# Reading a nanobody interface, edit by edit

The target is a ParE-like toxin domain-containing protein of a type II bacterial toxin-antitoxin system, from Pseudomonadota.

Target sequence: MKPNYKPPFSRFVKKAHKPLQLAIEDAVEEICENPEIGEAKVGDLTGIWVYKFKFNRQEYLVAYRPPTPVETEQGAKVELLIIDFYQVGSHENFYDELKRYLRAEG

Starting nanobody, numbered sequentially: QVQLVESGGGLVRTGGSLRLSCAASGSVGRILYTKWYRQAPGLQREWIATIFSRGKKTYASSVEGRFTGSRENEETVYLYLNNLEPEDTAVYYCEVLLFRTGEDYWGQGTQVTVSS

Folding the sequences together gives this model.
Amino acid sequence: MKPNYKPPFSRFVKKAHKPLQLAIEDAVEEICENPEIGEAKVGDLTGIWVYKFKFNRQEYLVAYRPPTPVETEQGAKVELLIIDFYQVGSHENFYDELKRYLRAEG
Amino acid sequence: QVQLVESGGGLVRTGGSLRLSCAASGSVGRILYTKWYRQAPGLQREWIATIFSRGKKTYASSVEGRFTGSRENEETVYLYLNNLEPEDTAVYYCEVLLFRTGEDYWGQGTQVTVSS
């Protein structure tokens, strides 16, 4: 599957120091190989999944949108499917910032 | 500026082998993955392999067991094509995706021709 980085995700990655960038890269690879590795969210975040990883004893979250069930029914083309990556960061204010972004995106 | 060059294509007999190369030059930065595709005349482009920077590899069922990808270094990936058949005749393309930006780059392709 192919990642598509949304602005909040890209901004965080560009500002992160290199060891954290490598940890985020590992998370992106895991999600691209298995989009169901994260937790599906509900309510205001329906359709969004969150994957958690630890780096230097701190928990980081990755918010992403996997392909829909209709898109995945074309299994012969699974490597062409797109995963939207919305945000990465530590837990503090993560969900409030994510919800603000999604509302502004429409 | 990033430039991506495929090489190693050519004419080979059925049962033969080739090694394709995908080389990135310029200020590349960290690559998330290199993917290989092929396009035969009159057909749609087909994904055939993914080589992640951390070493995970996946293959299309049409080539699994015959084709092997490997990363030589941060800038160069090889695709080993073994037990080639006439049906493998195509232009082979690589795609590189940069981790930091999510930008992708494509080469111009390298021709592989398998004769009987």

Every structure and binding outcome here is computed rather than measured.

## CDR2 and CDR3

How does K to R at binder position 56 affect recognition of the target?

Result: Predicted recognition improves. K56 only rests against target E33, whereas R56 keeps that contact and forms salt bridges with target E29 and E30. Arginine's broad charged tip probably suits this acidic helix. The edit is carried forward.

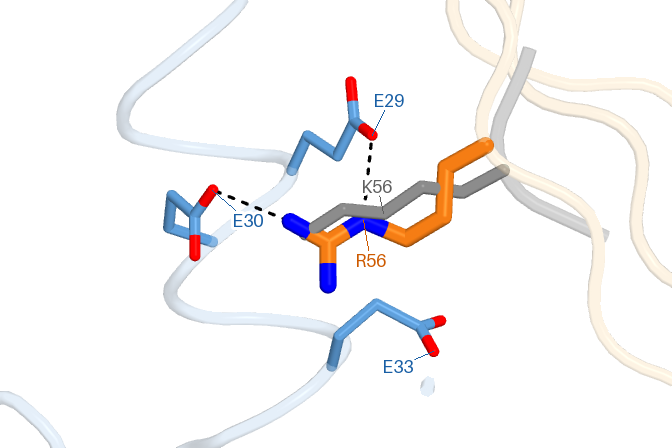
K to R at position 56 near target E29, E30 and E33, with the old side chain gray, the new one orange and target residues blue. Only one of the repeated predictions is pictured each time, with dashes for its possible hydrogen bonds; the text follows the consensus of the predictions, so the two can differ.

In which direction does F to L at binder position 99 shift affinity?

Result: Neither; predicted affinity is about the same. The binder repositions, and leucine trades target V13, Q21 and I24 for V28 and E29, keeping the E25 contact and the backbone hydrogen bond to Y5. The exchange seems even, and F99 stays.

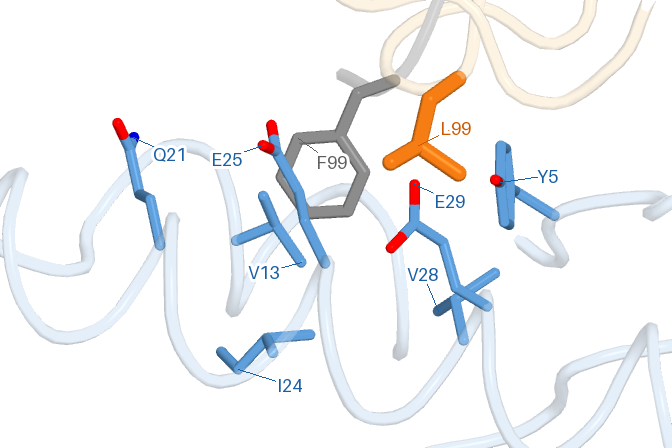
F to L at position 99, with target Y5, V13, Q21, I24, E25, V28 and E29.

What is the binding outcome of G to A at binder position 102?

Result: A predicted improvement. Glycine only grazes target P3 and Y5, while alanine sits against both, its methyl group plausibly filling a small gap. Binder K35 also gains a hydrogen bond to the target M1 backbone. A102 joins R56 in the best design so far.

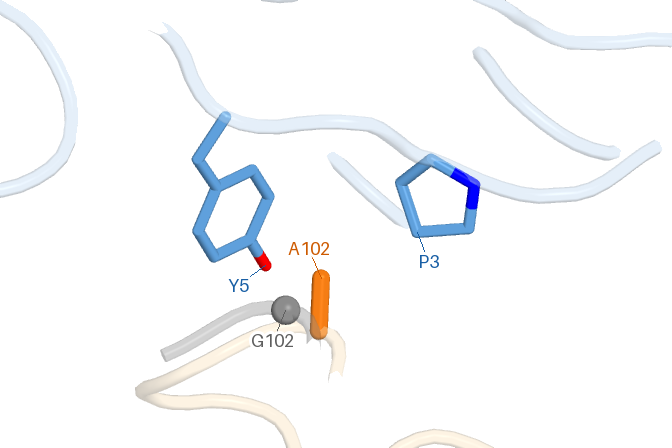
G to A at position 102, with target P3 and Y5.

## CDR1 and its neighbouring loops

Up, down or flat: how does binding respond to L to G at binder position 32 with R to Y at position 54?

Result: Sharply down, in the prediction. Glycine gives up leucine's close fit against target E25 and V28. Tyrosine reaches target P19, L22, A23 and F55 as the binder moves, but forfeits the salt bridge to D26. Either loss could matter, and both edits are dropped.

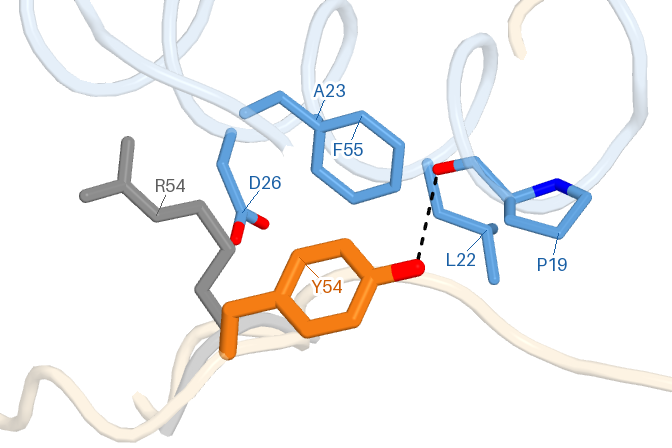
R to Y at position 54, the old binder overlaid on the new pose, with target P19, L22, A23, D26 and F55.

Does T to I at binder position 101 help, or is it a liability?

Result: It is a large predicted liability. Threonine just brushes target Y5, and isoleucine makes no lasting contact, which explains little. Binder F99 loses target Q21 and I24, and binder L32 loses V28, so the bulkier residue may disturb the loops. T101 stays.

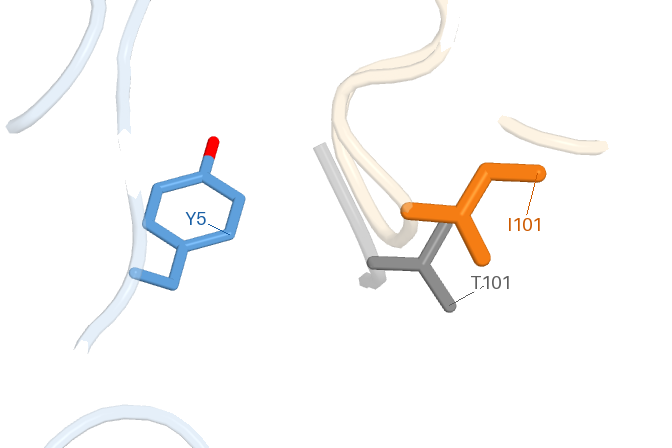
T to I at position 101, with target Y5.

What does L to G at binder position 97 do to recognition?

Result: Predicted recognition suffers badly. Leucine lies against target K2 and P3; with glycine, the binder cannot be placed reliably. Removing the side chain probably takes away support for the target's N-terminal strand and may loosen CDR3. L97 stays.

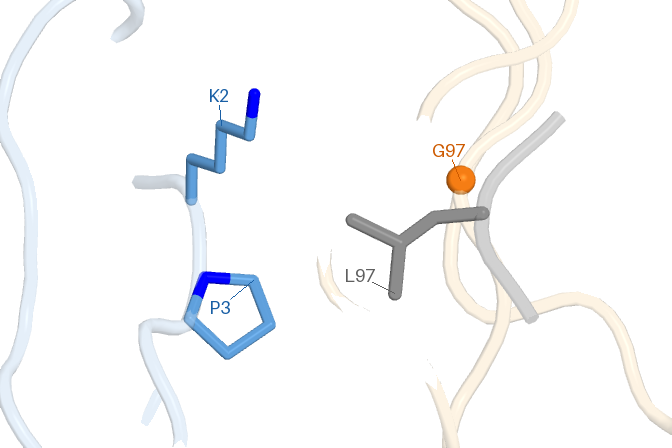
L to G at position 97, with target K2 and P3.

Which way does affinity move with R to V at binder position 30 and F to E at position 99?

Result: Steeply downward, by prediction, with no dependable binding arrangement. Valine cannot make arginine's salt bridge to target E25, and glutamate would put negative charge where phenylalanine meets target V13, I24 and E25. The blame cannot be divided, and neither edit is kept.

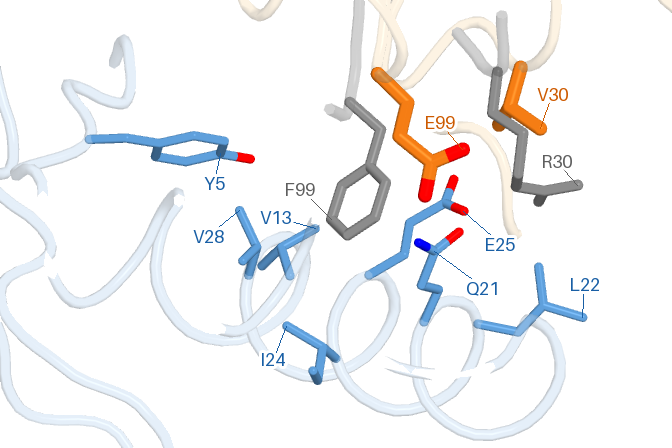
R to V at position 30 and F to E at position 99, overlaid on the earlier pose, with target V13, L22, I24 and E25.

What is the outcome of S to N at binder position 53 with F to Y at position 99?

Result: A large reduction in predicted binding. Asparagine loses serine's hydrogen bond to target E25. Tyrosine hydrogen-bonds to target E29 but leaves V13, Q21 and I24, and binder R56 loses its E29 salt bridge. The new bond apparently cannot offset these losses, so both edits are dropped.

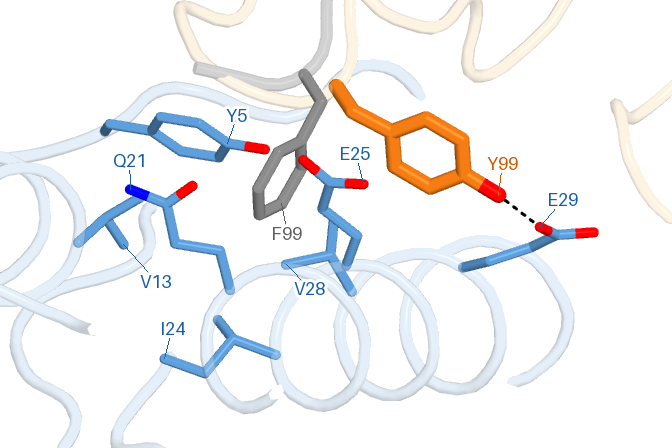
F to Y at position 99, with target V13, Q21, I24, E25 and E29.

## The aromatic and charged positions

Up, down or flat: how does L to Y at binder position 32 affect binding?

Result: Down, as modelled. Tyrosine keeps leucine's contacts with target E25 and V28 and adds P3 and E29, including a hydrogen bond to the E29 backbone. However, binder F52 loses target E33, and binder K35 loses M1. The ring may fit here only at its neighbours' expense. L32 stays.

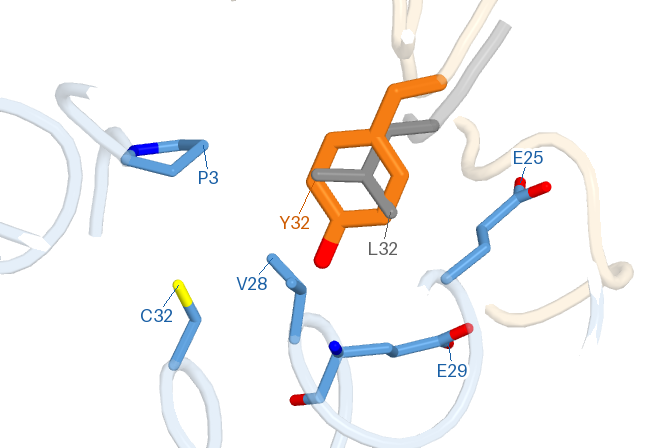
L to Y at position 32, with target P3, E25, V28, E29 and C32.

Do Y to G at binder position 33 and R to K at position 56 together help or hurt?

Result: They are a severe predicted liability, leaving the binder's placement uncertain. Glycine removes the ring that meets target P3, and lysine undoes the edit that brought salt bridges to target E29 and E30. The starting design tolerates K56, which casts suspicion on G33 without isolating it. Neither is kept.

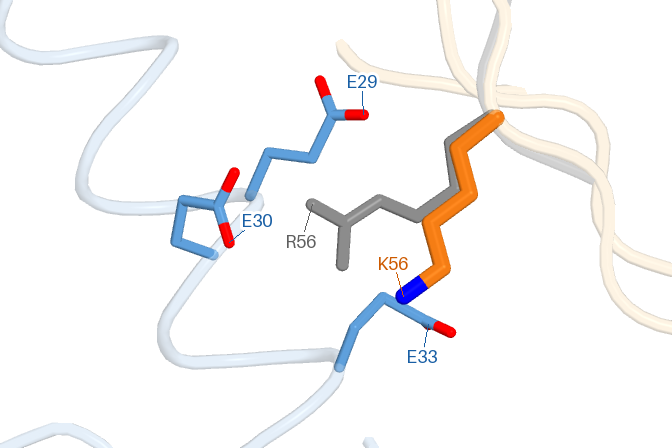
R to K at position 56, overlaid on the earlier pose, with target E29, E30 and E33.

How does R to N at binder position 56 affect recognition?

Result: Predicted recognition suffers. Asparagine still touches target E33, but the salt bridges to E29 and E30 vanish, as does the one from binder R54 to target D26. Together with the lysine comparison, this suggests that both charge and reach matter. R56 stays.

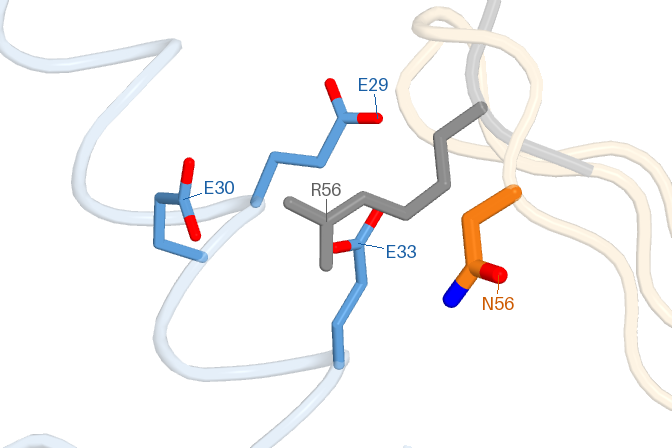
R to N at position 56, with target E29, E30 and E33.

In which direction does Y to E at binder position 33 shift affinity?

Result: Far downward, in the prediction, and no trustworthy complex emerges. Tyrosine offers target P3 a flat ring, a common partner for proline. Glutamate offers no comparable surface, which may explain the drop. Y33 stays.

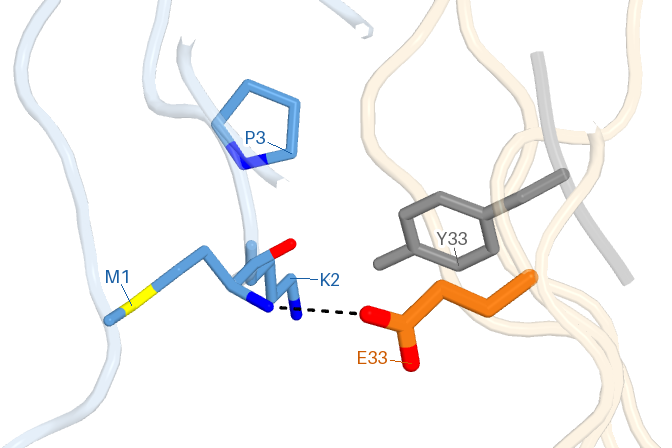
Y to E at position 33, with target M1, K2 and P3.

What is the outcome of F to Y at binder position 52 with D to K at position 104?

Result: A large predicted reduction, without a credible docked position. Tyrosine adds a hydroxyl to a ring lying against target E29 and E33. Lysine replaces aspartate's salt bridge to target K2 with a like charge. Repulsion is a plausible cause, though untested alone. Both edits are dropped.

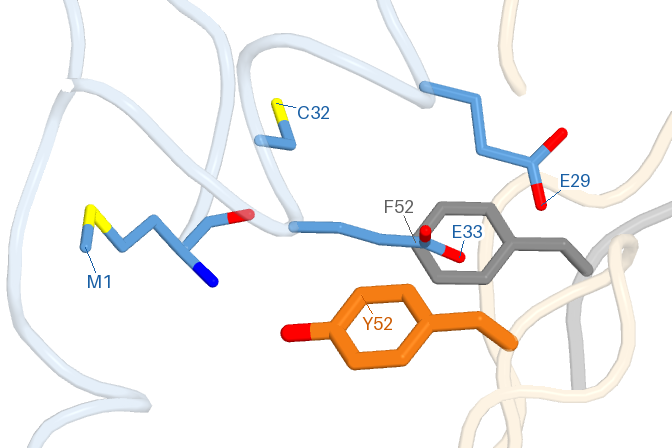
F to Y at position 52, with target M1, E29, C32 and E33.

## Along the target helix

Up, down or flat: how does binding respond to S to R at binder position 53 with F to L at position 99?

Result: Up, by prediction. Arginine exchanges serine's hydrogen bond to target E25 for a salt bridge to E29. Leucine again settles against target E25, V28 and E29, and the repositioned binder gains a salt bridge from its R30 to target D26. L99 was neutral earlier, so the pairing may be what helps. Both edits are carried forward.

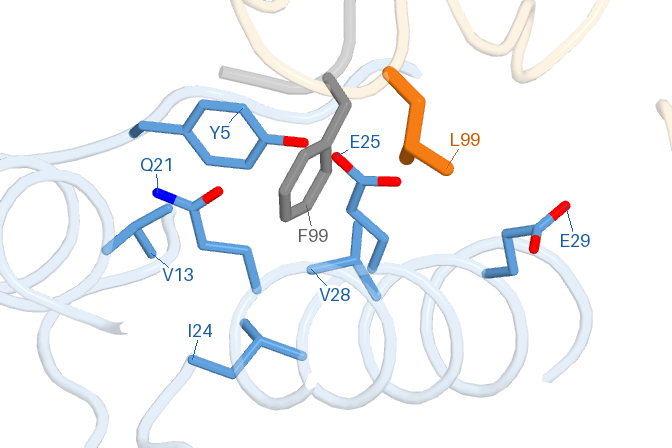
F to L at position 99, with target V13, Q21, I24, E25, V28 and E29.

Does L to F at binder position 99 now help, or is it a liability?

Result: It is a large predicted liability. Phenylalanine regains target V13, Q21 and I24, but the binder moves, and its R30 loses the bonds to target D26 and the L22 backbone. R53 is still present, so it cannot deliver the previous gain alone; it appears to need the placement that leucine allows. L99 stays.

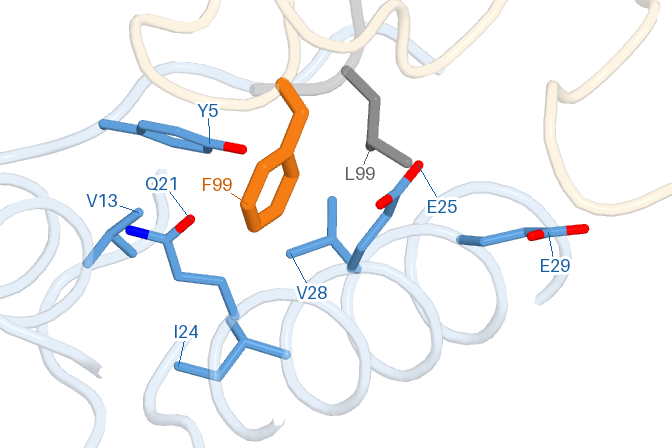
L to F at position 99, with target V13, Q21, I24, E25, V28 and E29.

What does Y to R at binder position 33 do to recognition?

Result: Predicted recognition suffers greatly. Tyrosine now lies against target K2, whereas arginine finds no stable partner. Binder L32 also loses target P3, and framework contacts with target K77 and L80 disappear. Since either charge fares badly here, the lost ring is the likelier cause. Y33 stays.

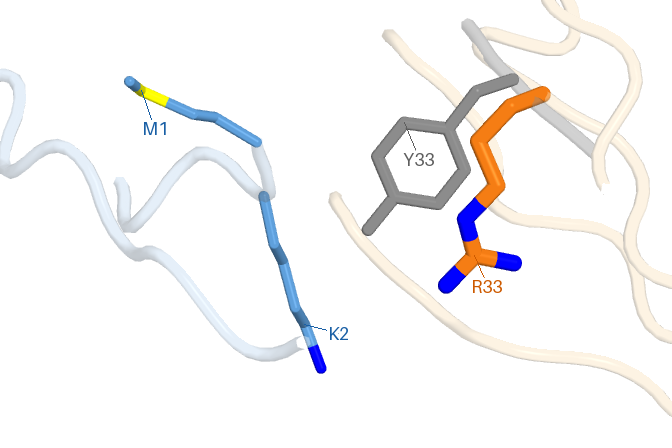
Y to R at position 33, with target M1 and K2.

Which way does R to F at binder position 100 move affinity?

Result: Strongly downward, as computed. Arginine touches target V13, hydrogen-bonds to Q21 and forms a salt bridge with E25. Phenylalanine keeps only V13, and binder R30 loses target D26 and ends up near the like charge of K18. This spot seems to need arginine's polar tip, so R100 stays.

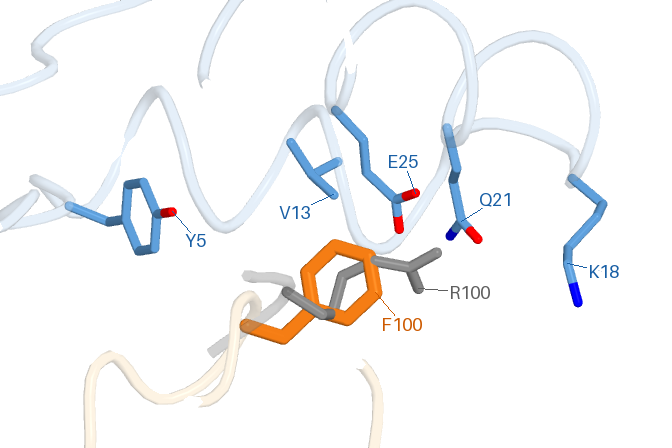
R to F at position 100, with target V13, K18, Q21 and E25.

## Around target C32 and E33

What is the binding outcome of F to L at binder position 52?

Result: No meaningful predicted shift. Leucine loses phenylalanine's contact with target E33 and makes no lasting replacement, while binder R53 draws against target E29. The ring seems to contribute little in this design, but with nothing gained, F52 stays.

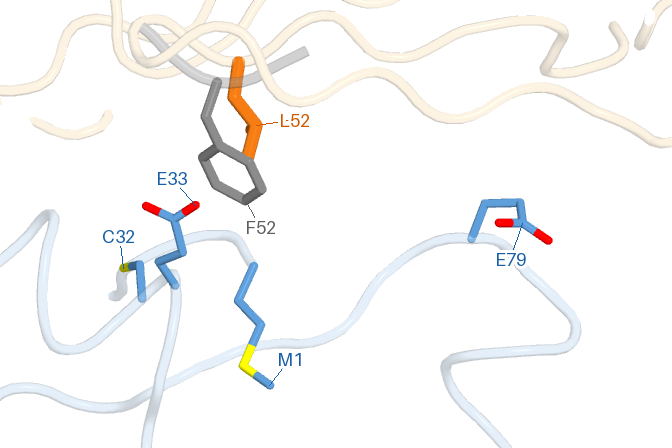
F to L at position 52, with target M1, C32, E33 and E79.

Up, down or flat: how does L to Y at binder position 32 affect the best design so far?

Result: Up, in the prediction. Both side chains touch target P3, E29 and C32, so those contacts alone do not explain it. Binder R54 and R56 gain salt bridges to target E29 and E33, respectively. This edit hurt earlier, so the placement that comes with R53 and L99 may accommodate the ring better. Y32 is kept.

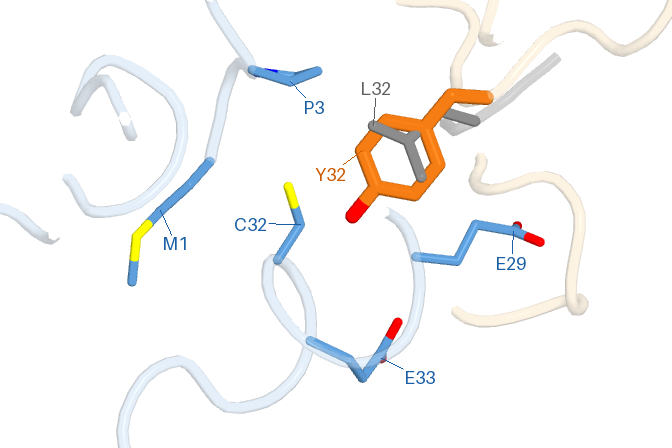
L to Y at position 32, with target P3, E29, C32 and E33.

## What this target wants

The best design overall carries Y32, R53, R56, L99 and A102. Its predicted binding is far better than that of the starting nanobody, and its interface is modelled with confidence.

Final sequence: QVQLVESGGGLVRTGGSLRLSCAASGSVGRIYYTKWYRQAPGLQREWIATIFRRGRKTYASSVEGRFTGSRENEETVYLYLNNLEPEDTAVYYCEVLLLRTAEDYWGQGTQVTVSS

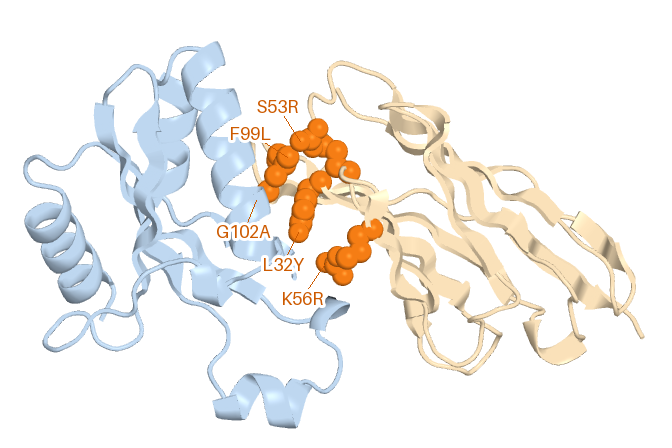
The final complex, with the target pale blue, the binder pale orange and side chains that differ from the start as orange spheres.

Along the acidic helix, the predictions favor arginines. Binder R30 pairs with target E25 and D26, R100 with E25, R53 with E29, R54 with E29 and E30, and R56 with E33. Only positions 56 and 100 are tested by single edits.

At the target's N-terminal strand, they favor close nonpolar contact from binder Y33, L97 and a small A102, with an acidic D104 facing target K2. Binder K35, W47, T50 and T58 meet target E79, but their importance is untested.

Between helix and strand, the predictions favor leucine at binder position 99 alongside R53, and tyrosine at 32 only once that pair is present. They argue against glycine at 97, either charge at 33, isoleucine at 101, and giving up the arginines at 56 and 100. Extra contacts at one position are no guarantee of better predicted binding, because the neighbouring residues may lose theirs.